# Fitting a nanobody to a bacterial UPF0033 domain

The surface covered by this nanobody was a helical face and a neighbouring loop of a bacterial UPF0033 domain-containing protein. All structures and effects described here were computed, and none was confirmed by experiment.

Target: MNEETKSGEVVDARGMYCPGPLMELIKTIQLKPVGTVLSVLSTDEGSVKDIPAWIQKVGQVHVGTEKKDGYWDVTVKKVK

Starting binder: QVQLQESGGGLVQAGGSLRLSCAASGNISNPVIIGWYRQAPGKEREFVAGIIGPFFDLYADSVKGRFTISRDNAKNTVYLQMNSLKPEDTAVYYCAVELFGYTRHSYYLEYWGQGTQVTVSS

Predicted starting complex, target first:
């Protein structure tokens, strides 16, 4: 168990407008193996709703959403 | 190779409705996204609505509840139903598609139509 180390991959979509952050997630997650954990970084407020909605619709796991200083970090786990 | 042709634009009074069509030639059976963007004079092109895969519709906040995107696979055509139109919706509307993510430009999709003018008078 690696509790002290940042893990998973980062999709940095800060500065993009809708649908940019979601599109970057979609393009990236399609290329990753099952079990991958991805963090999508976004400054677009719509992403807080749209990314989790898409995650749930396609059957992946929304791990959580965290507000950082000036952006959101939406974490997804690829389960299928 | 994909070509996209928009139609259905025109002049309409505020509160009215229009239905835009985007006829596609070529294979668009498995797009990452297909949808609509618009550009008003003096403004940058902005996203309006899109269909991701077969079942996920995405809308810009400014059009939610007023616009509906849909697709007719038999006609190889995507529609944008625009209700409760406002003068602020005045723009050239472009159909666009990205088929597979060979590029990382989410704002610039792979194929674009030439656009159709929508003008909403107050």
């Amino acid at each position: 168990m690696n509790e002290e180390t940042k893990s998973g991959e980062v999709v940095d979509a800060r500065g993009m407008y809708c649908p940019g952050p979601l599109m970057e997630l979609i393009k990236t997650i399609q290329l990753k193996p099952v079990g991958t954990v991805l963090s999508v970084l976004s400054t677009d407020e719509g992403s807080v709703k749209d990314i989790p909605a898409w995650i749930q619709k396609v059957g992946q796991v929304h791990v959580g959403t965290e507000k950082k200083d000036g952006y959101w970090d939406v974490t997804v786990k690829k389960v299928k | 190779q994909v070509q996209l042709q928009e139609s259905g634009g025109g002049l309409v009074q505020a509160g009215g409705s229009l239905r835009l069509s985007c006829a596609a030639s070529g294979n668009i059976s498995n797009p990452v996204i297909i949808g609509w963007y618009r550009q008003a004079p003096g403004k940058e092109r902005e996203f309006v609505a899109g269909i991701i895969g077969p079942f996920f519709d995405l809308y810009a906040d400014s059009v939610k509840g007023r616009f509906t995107i849909s697709r007719d696979n038999a006609k190889n055509t995507v529609y944008l139903q625009m209700n409760s139109l406002k003068p602020e919706d005045t723009a050239v509307y472009y159909c666009a598609v990205e088929l597979f993510g060979y590029t990382r430009h989410s704002y610039y999709l792979e194929y674009w139509g030439q656009g159709t003018q929508v003008t909403v008078s107050s």

Residues are numbered sequentially along each chain, with no antibody scheme. The target's loop offered Cys18 and Pro19, and its helices offered the nonpolar Leu22, Met23, Ile26, Ala53 and Trp54 alongside the charged Lys27, Asp50 and Lys57. The binder met them with all three CDR loops and framework Phe47. Each step edited the incumbent, the best binder so far.

## Step 1: F56D, F100L, S106N

With these edits, the predicted complex seemed far more loosely bound, and no reliable pose emerged. Phe56 in CDR2 had packed against the target's Ala53, Trp54 and Lys57, whereas CDR3's Phe100 and Ser106 only grazed the target. Trading that ring for a small charged group was the likeliest cause.

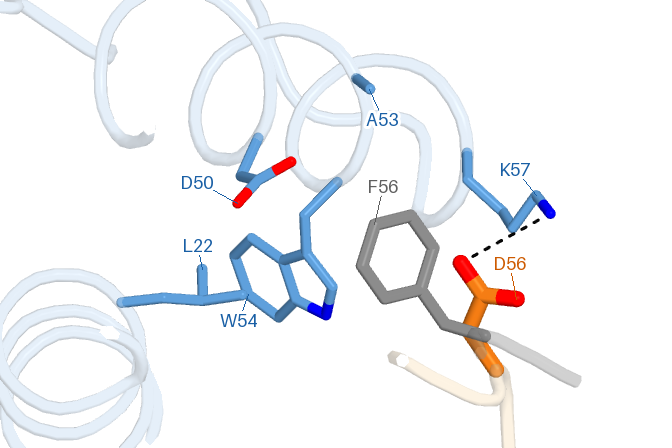
F56D near target Ala53, Trp54 and Lys57, with the old side chain gray, the new one orange and target residues blue. These views use one predicted model apiece and draw its polar contacts as dashes; the description keeps to bonds found in a majority of the models.

## Step 2: I52T, L58R, G101D

This variant's predicted affinity was far below the incumbent's, and its placement was uncertain. In CDR2, Ile52 had rested on the target's Leu22 and Ile26, and Leu58 on Cys18, Pro19 and Asp50. Both became more polar, plausibly spoiling the packing. CDR3's Gly101 had merely brushed target Lys27.

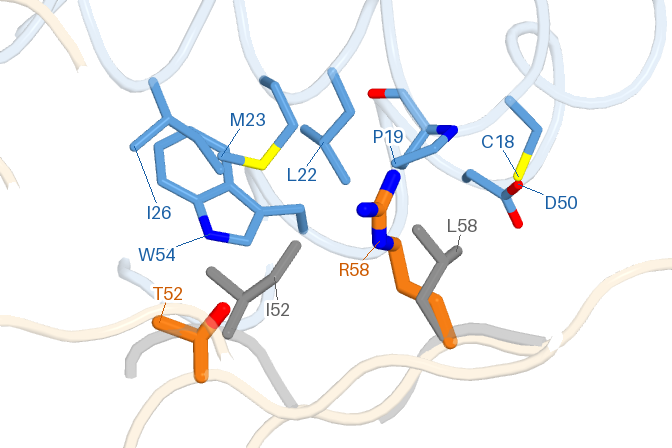
L58R and I52T laid onto the earlier pose, near target Cys18, Leu22, Ile26 and Asp50.

## Step 3: I52D, F55W, G101Y

Computed binding showed a large loss, without a dependable pose. Aspartate at binder position 52 would face the target's Leu22 and Ile26, where burying a charge should be costly. The bulkier replacements for Phe55 and Gly101, formerly beside target Lys57 and Lys27 respectively, may also have contributed.

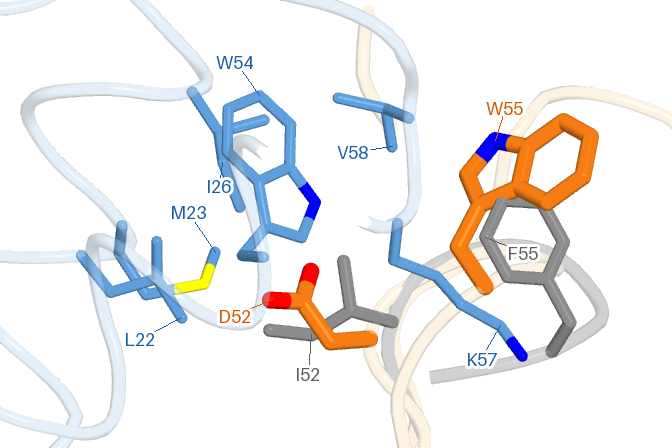
I52D and F55W laid onto the earlier pose, near target Leu22, Ile26 and Lys57.

## Step 4: F55V, F56Y, E98D

These edits were predicted to leave the target an essentially unchanged partner. Binder Val55 still packed on target Lys57, and CDR3's Asp98 kept the salt bridge to target Lys27. Tyr56 exchanged its Lys57 contact for the target's Leu22 and Asp50, hydrogen bonding to the latter while staying on Ala53 and Trp54. The backbone of binder Gly53 also hydrogen bonded to Trp54. The new bonds brought no net gain, and the starting binder remained the incumbent.

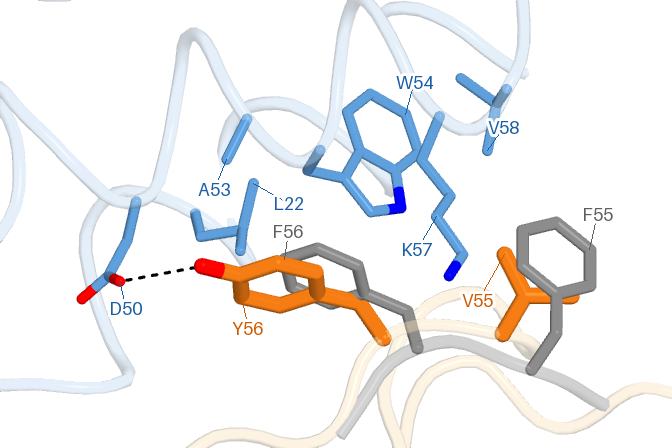
F56Y and F55V near target Asp50, Trp54 and Lys57.

## Step 5: S106N

With S106N, the modelled complex seemed about as tightly bound. Binder Ser106 had skimmed target Gly20, and asparagine made no lasting contact, so that touch probably mattered little.

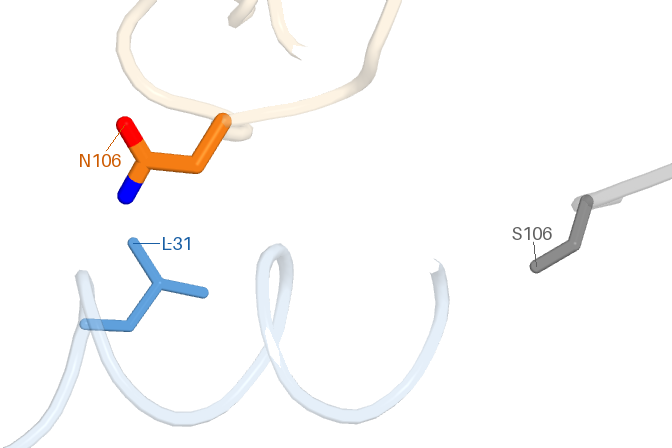
S106N with target Leu31, the old binder laid onto the new pose.

## Step 6: F55I

The F55I variant's predicted affinity roughly matched the incumbent's. Isoleucine packed on target Lys57 as phenylalanine had, suggesting that this contact needed no ring.

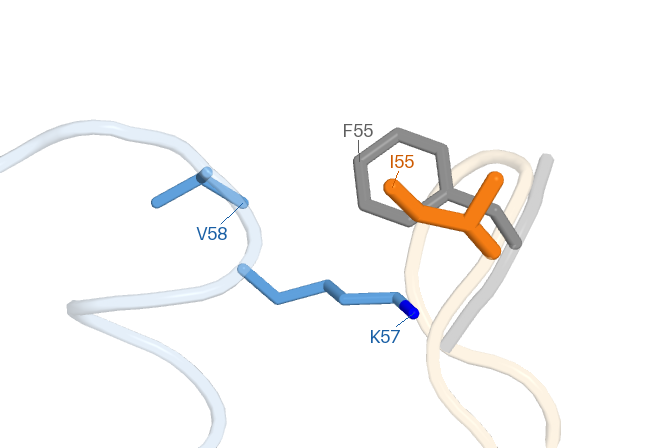
F55I beside target Lys57 and Val58.

## Step 7: I52D, F56Y, R104K

Modelled binding fell far below the incumbent's, and no trustworthy pose was found. Tyr56 had been tolerated in step 4, and CDR3's Arg104 had no stable contact to lose. Suspicion therefore fell again on the charge replacing Ile52 against the target's Leu22 and Ile26.

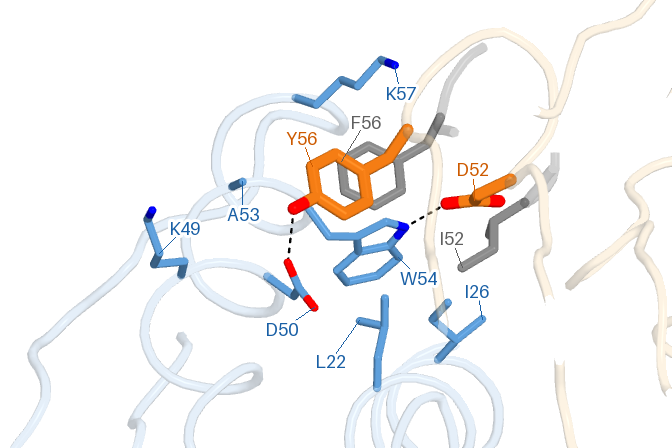
F56Y and I52D near target Leu22, Ile26, Asp50 and Trp54.

## Step 8: F55V

F55V alone was expected to make the binder neither a tighter nor a looser partner. Even the small valine preserved the contact with target Lys57, so size seemed unimportant here.

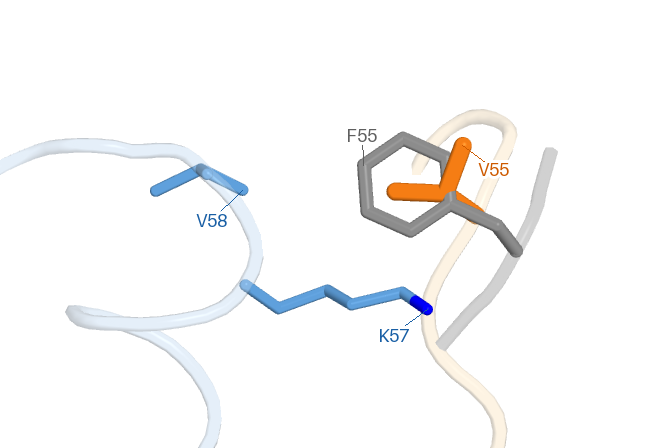
F55V beside target Lys57 and Val58.

## Step 9: I52L, F56R, G101D

With these edits, the computed complex seemed much looser and had no well-defined pose. Leucine kept binder position 52 nonpolar, and Gly101 had hardly touched the target. Arg56 was the stronger suspect, since it replaced the ring on target Trp54 with a positive charge near Lys57.

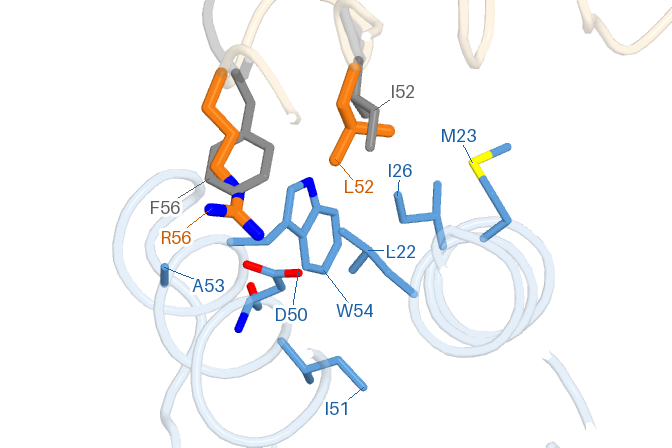
F56R and I52L laid onto the earlier pose, near target Leu22, Ile26 and Trp54.

## Step 10: F56H, L58F, R104L

Predicted affinity was far lower, and the binder could not be placed with confidence. Histidine offered the target's Ala53 and Trp54 a smaller, more polar ring, while phenylalanine might have crowded its Cys18 and Pro19. Either could have been responsible, as binder Arg104 had held no regular contact.

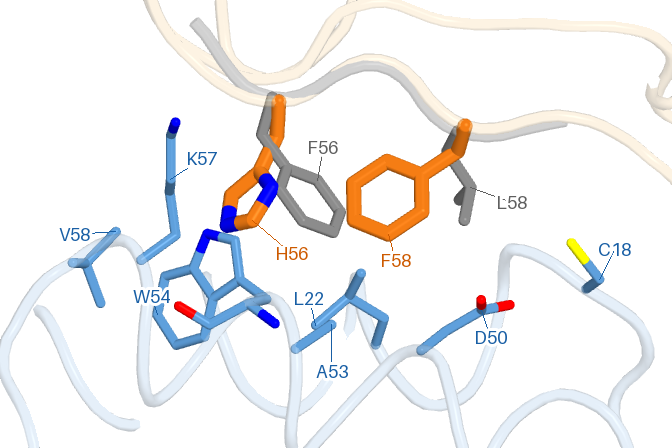
F56H and L58F laid onto the earlier pose, near target Cys18, Asp50 and Trp54.

## Step 11: Y108E

For Y108E, computed binding showed a gain, and the variant became the incumbent. Neither tyrosine nor glutamate at this CDR3 position held a steady target contact, so the effect was presumably indirect. Elsewhere, binder Val32 gained packing on target Lys27, and binder Tyr107 on target Met16. In this model, binder Arg104 also formed a salt bridge with target Glu24, and binder Leu109 lay on target Met23.

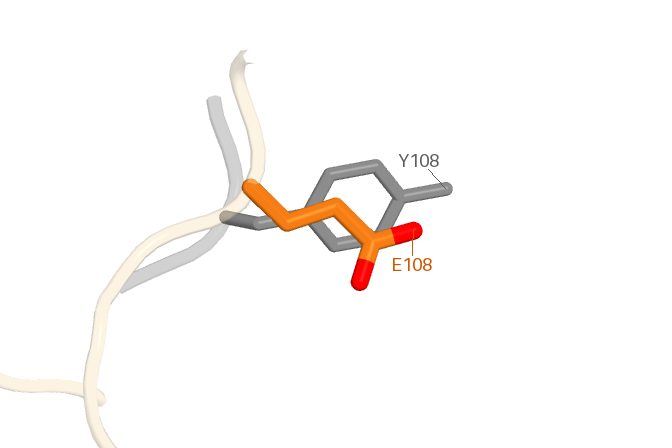
Y108E, with no target residue close enough to be drawn.

## Step 12: L58Y, Y102T, R104F

These edits were predicted to give the target a far looser partner. Binder Tyr58 kept leucine's contacts, added target Leu22 and hydrogen bonded to target Asp50. In CDR3, however, Thr102 lost a faint touch on target Lys27, and Phe104 gave up the Glu24 salt bridge. Losing that bridge may have outweighed the added contacts, or tyrosine may have fitted poorly despite them.

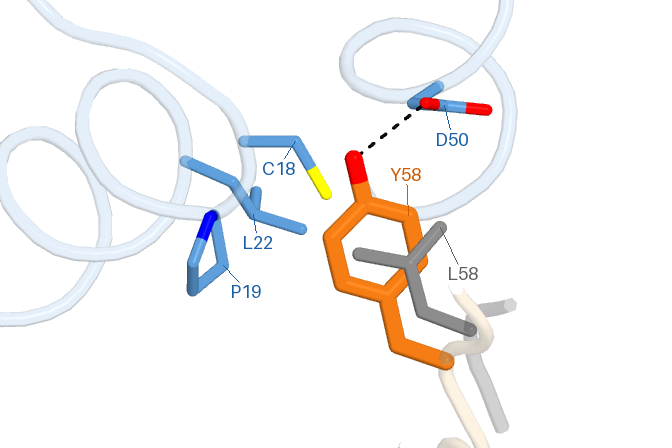
L58Y near target Cys18, Pro19, Leu22 and Asp50.

## Step 13: Y102F, R104S, L109V

With these CDR3 edits, the modelled complex seemed more loosely bound. All three positions lost their target contacts: the light touch on Lys27, the salt bridge to Glu24 and the packing on Met23. Binder Phe100 also left target Ile26, and binder Tyr107 left target Met16, suggesting a wider loosening of the loop.

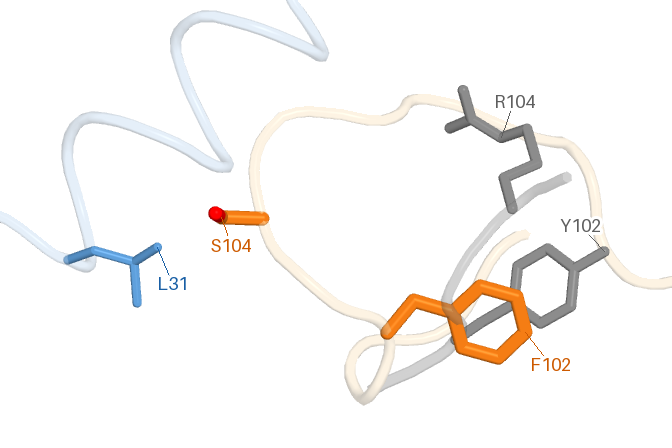
R104S and Y102F with target Leu31, the old binder laid onto the new pose.

## Step 14: F56K

The F56K variant's predicted affinity was far lower, with no credible pose. This single edit isolated binder position 56. Lysine presumably could not replace a broad ring against the target's Ala53 and Trp54, a reading consistent with the losses involving aspartate, arginine and histidine and the tolerance of tyrosine.

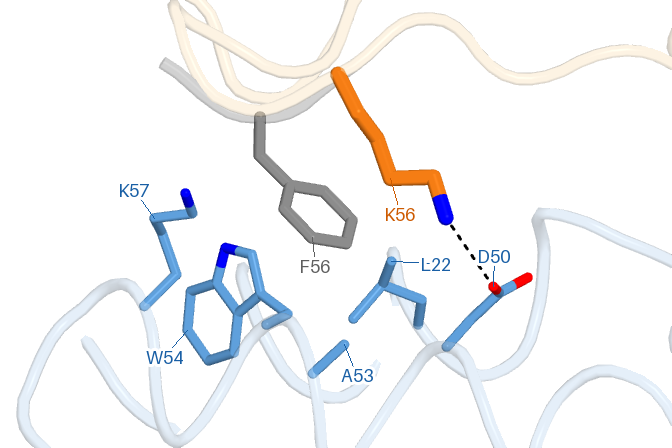
F56K near target Ala53, Trp54 and Lys57.

## Step 15: I33Y, L58R, L109Y

Computed binding showed a large loss, and the pose shifted. CDR1's Tyr33 stayed on the target's Pro19 and Met23, but Tyr109 lost Met23. Binder Arg58 formed a salt bridge with target Asp50 while leaving Pro19. Other CDR2 contacts rearranged, and binder Tyr107 came off target Met16. The larger side chains may have displaced the binder, at a cost the bridge did not repay.

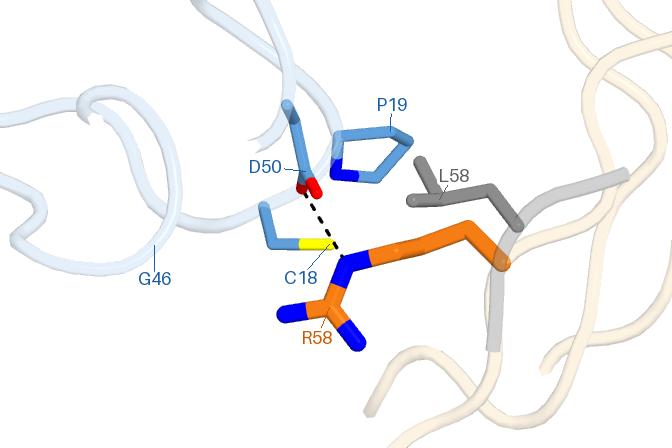
L58R near target Cys18, Pro19 and Asp50.

## Step 16: I52M, F55D, L58V

These edits were predicted to make the binder a far tighter partner, and it became the incumbent. Met52 kept the target's Leu22 and Ile26 and added Pro19 and Met23. Binder Asp55, like the phenylalanine before it, only grazed target Lys57, and binder Val58 lightly touched the target's Cys18, Leu22 and Asp50.

Nearby, the backbone of binder Gly53 hydrogen bonded to target Trp54, binder Pro54 packed on target Val58, and Phe56 reached target Asp50. Flexible methionine and a smaller residue at binder position 58 may have let CDR2 settle more closely, although no edit was tested alone.

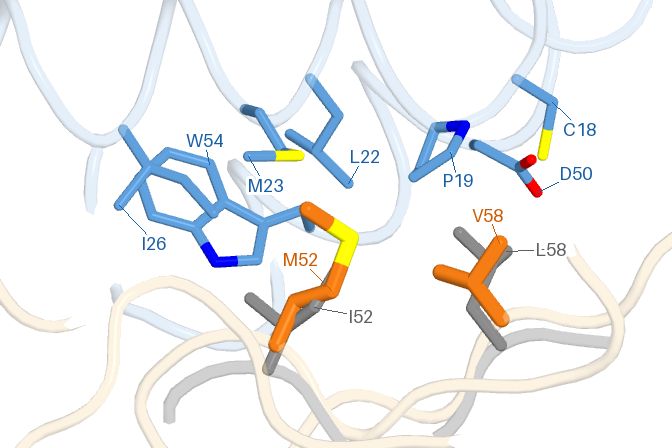
I52M and L58V near target Pro19, Leu22, Met23, Ile26 and Asp50.

## What this target asked of a binder

The best design carried I52M, F55D, L58V and Y108E. It was predicted to bind far better than the start, with a confidently modelled interface.

Final binder: QVQLQESGGGLVQAGGSLRLSCAASGNISNPVIIGWYRQAPGKEREFVAGIMGPDFDVYADSVKGRFTISRDNAKNTVYLQMNSLKPEDTAVYYCAVELFGYTRHSYELEYWGQGTQVTVSS

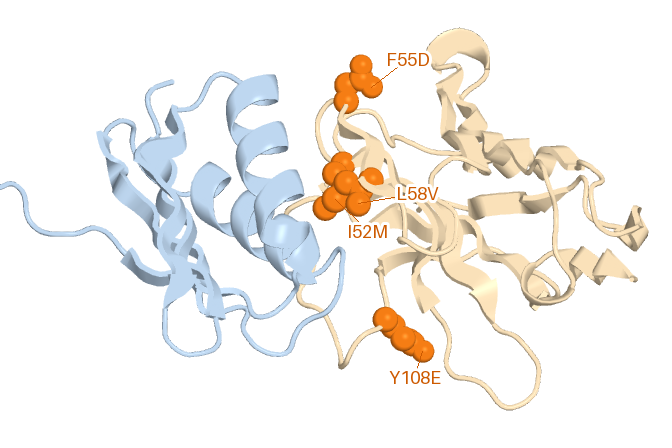
The final complex, with the target pale blue, the binder pale orange and the changed side chains as orange spheres.

The predictions favored a nonpolar centre in CDR2: methionine at binder position 52 across the target's Pro19, Leu22, Met23 and Ile26, and phenylalanine, or perhaps tyrosine, at 56 against Ala53 and Trp54. A compact aliphatic residue suited binder position 58, while 55 tolerated varied side chains.

Around that centre, the favored design kept binder Val32, Ile33 and Leu109 on target Met23, Phe47 on the Cys18–Pro19 loop, and Phe100 on Ile26 and Gln30. It paired binder Glu98 with target Lys27 and binder Arg104 with target Glu24, despite that arginine's closeness to Lys27. Glutamate was preferred to tyrosine at 108, without direct contact.

The predictions argued most clearly against lysine at binder position 56. Less certainly, since these edits came in groups, they disfavored other charged residues or histidine there, polar residues at 52, bulky ones at 58, and giving up the contacts of Arg104 and Leu109.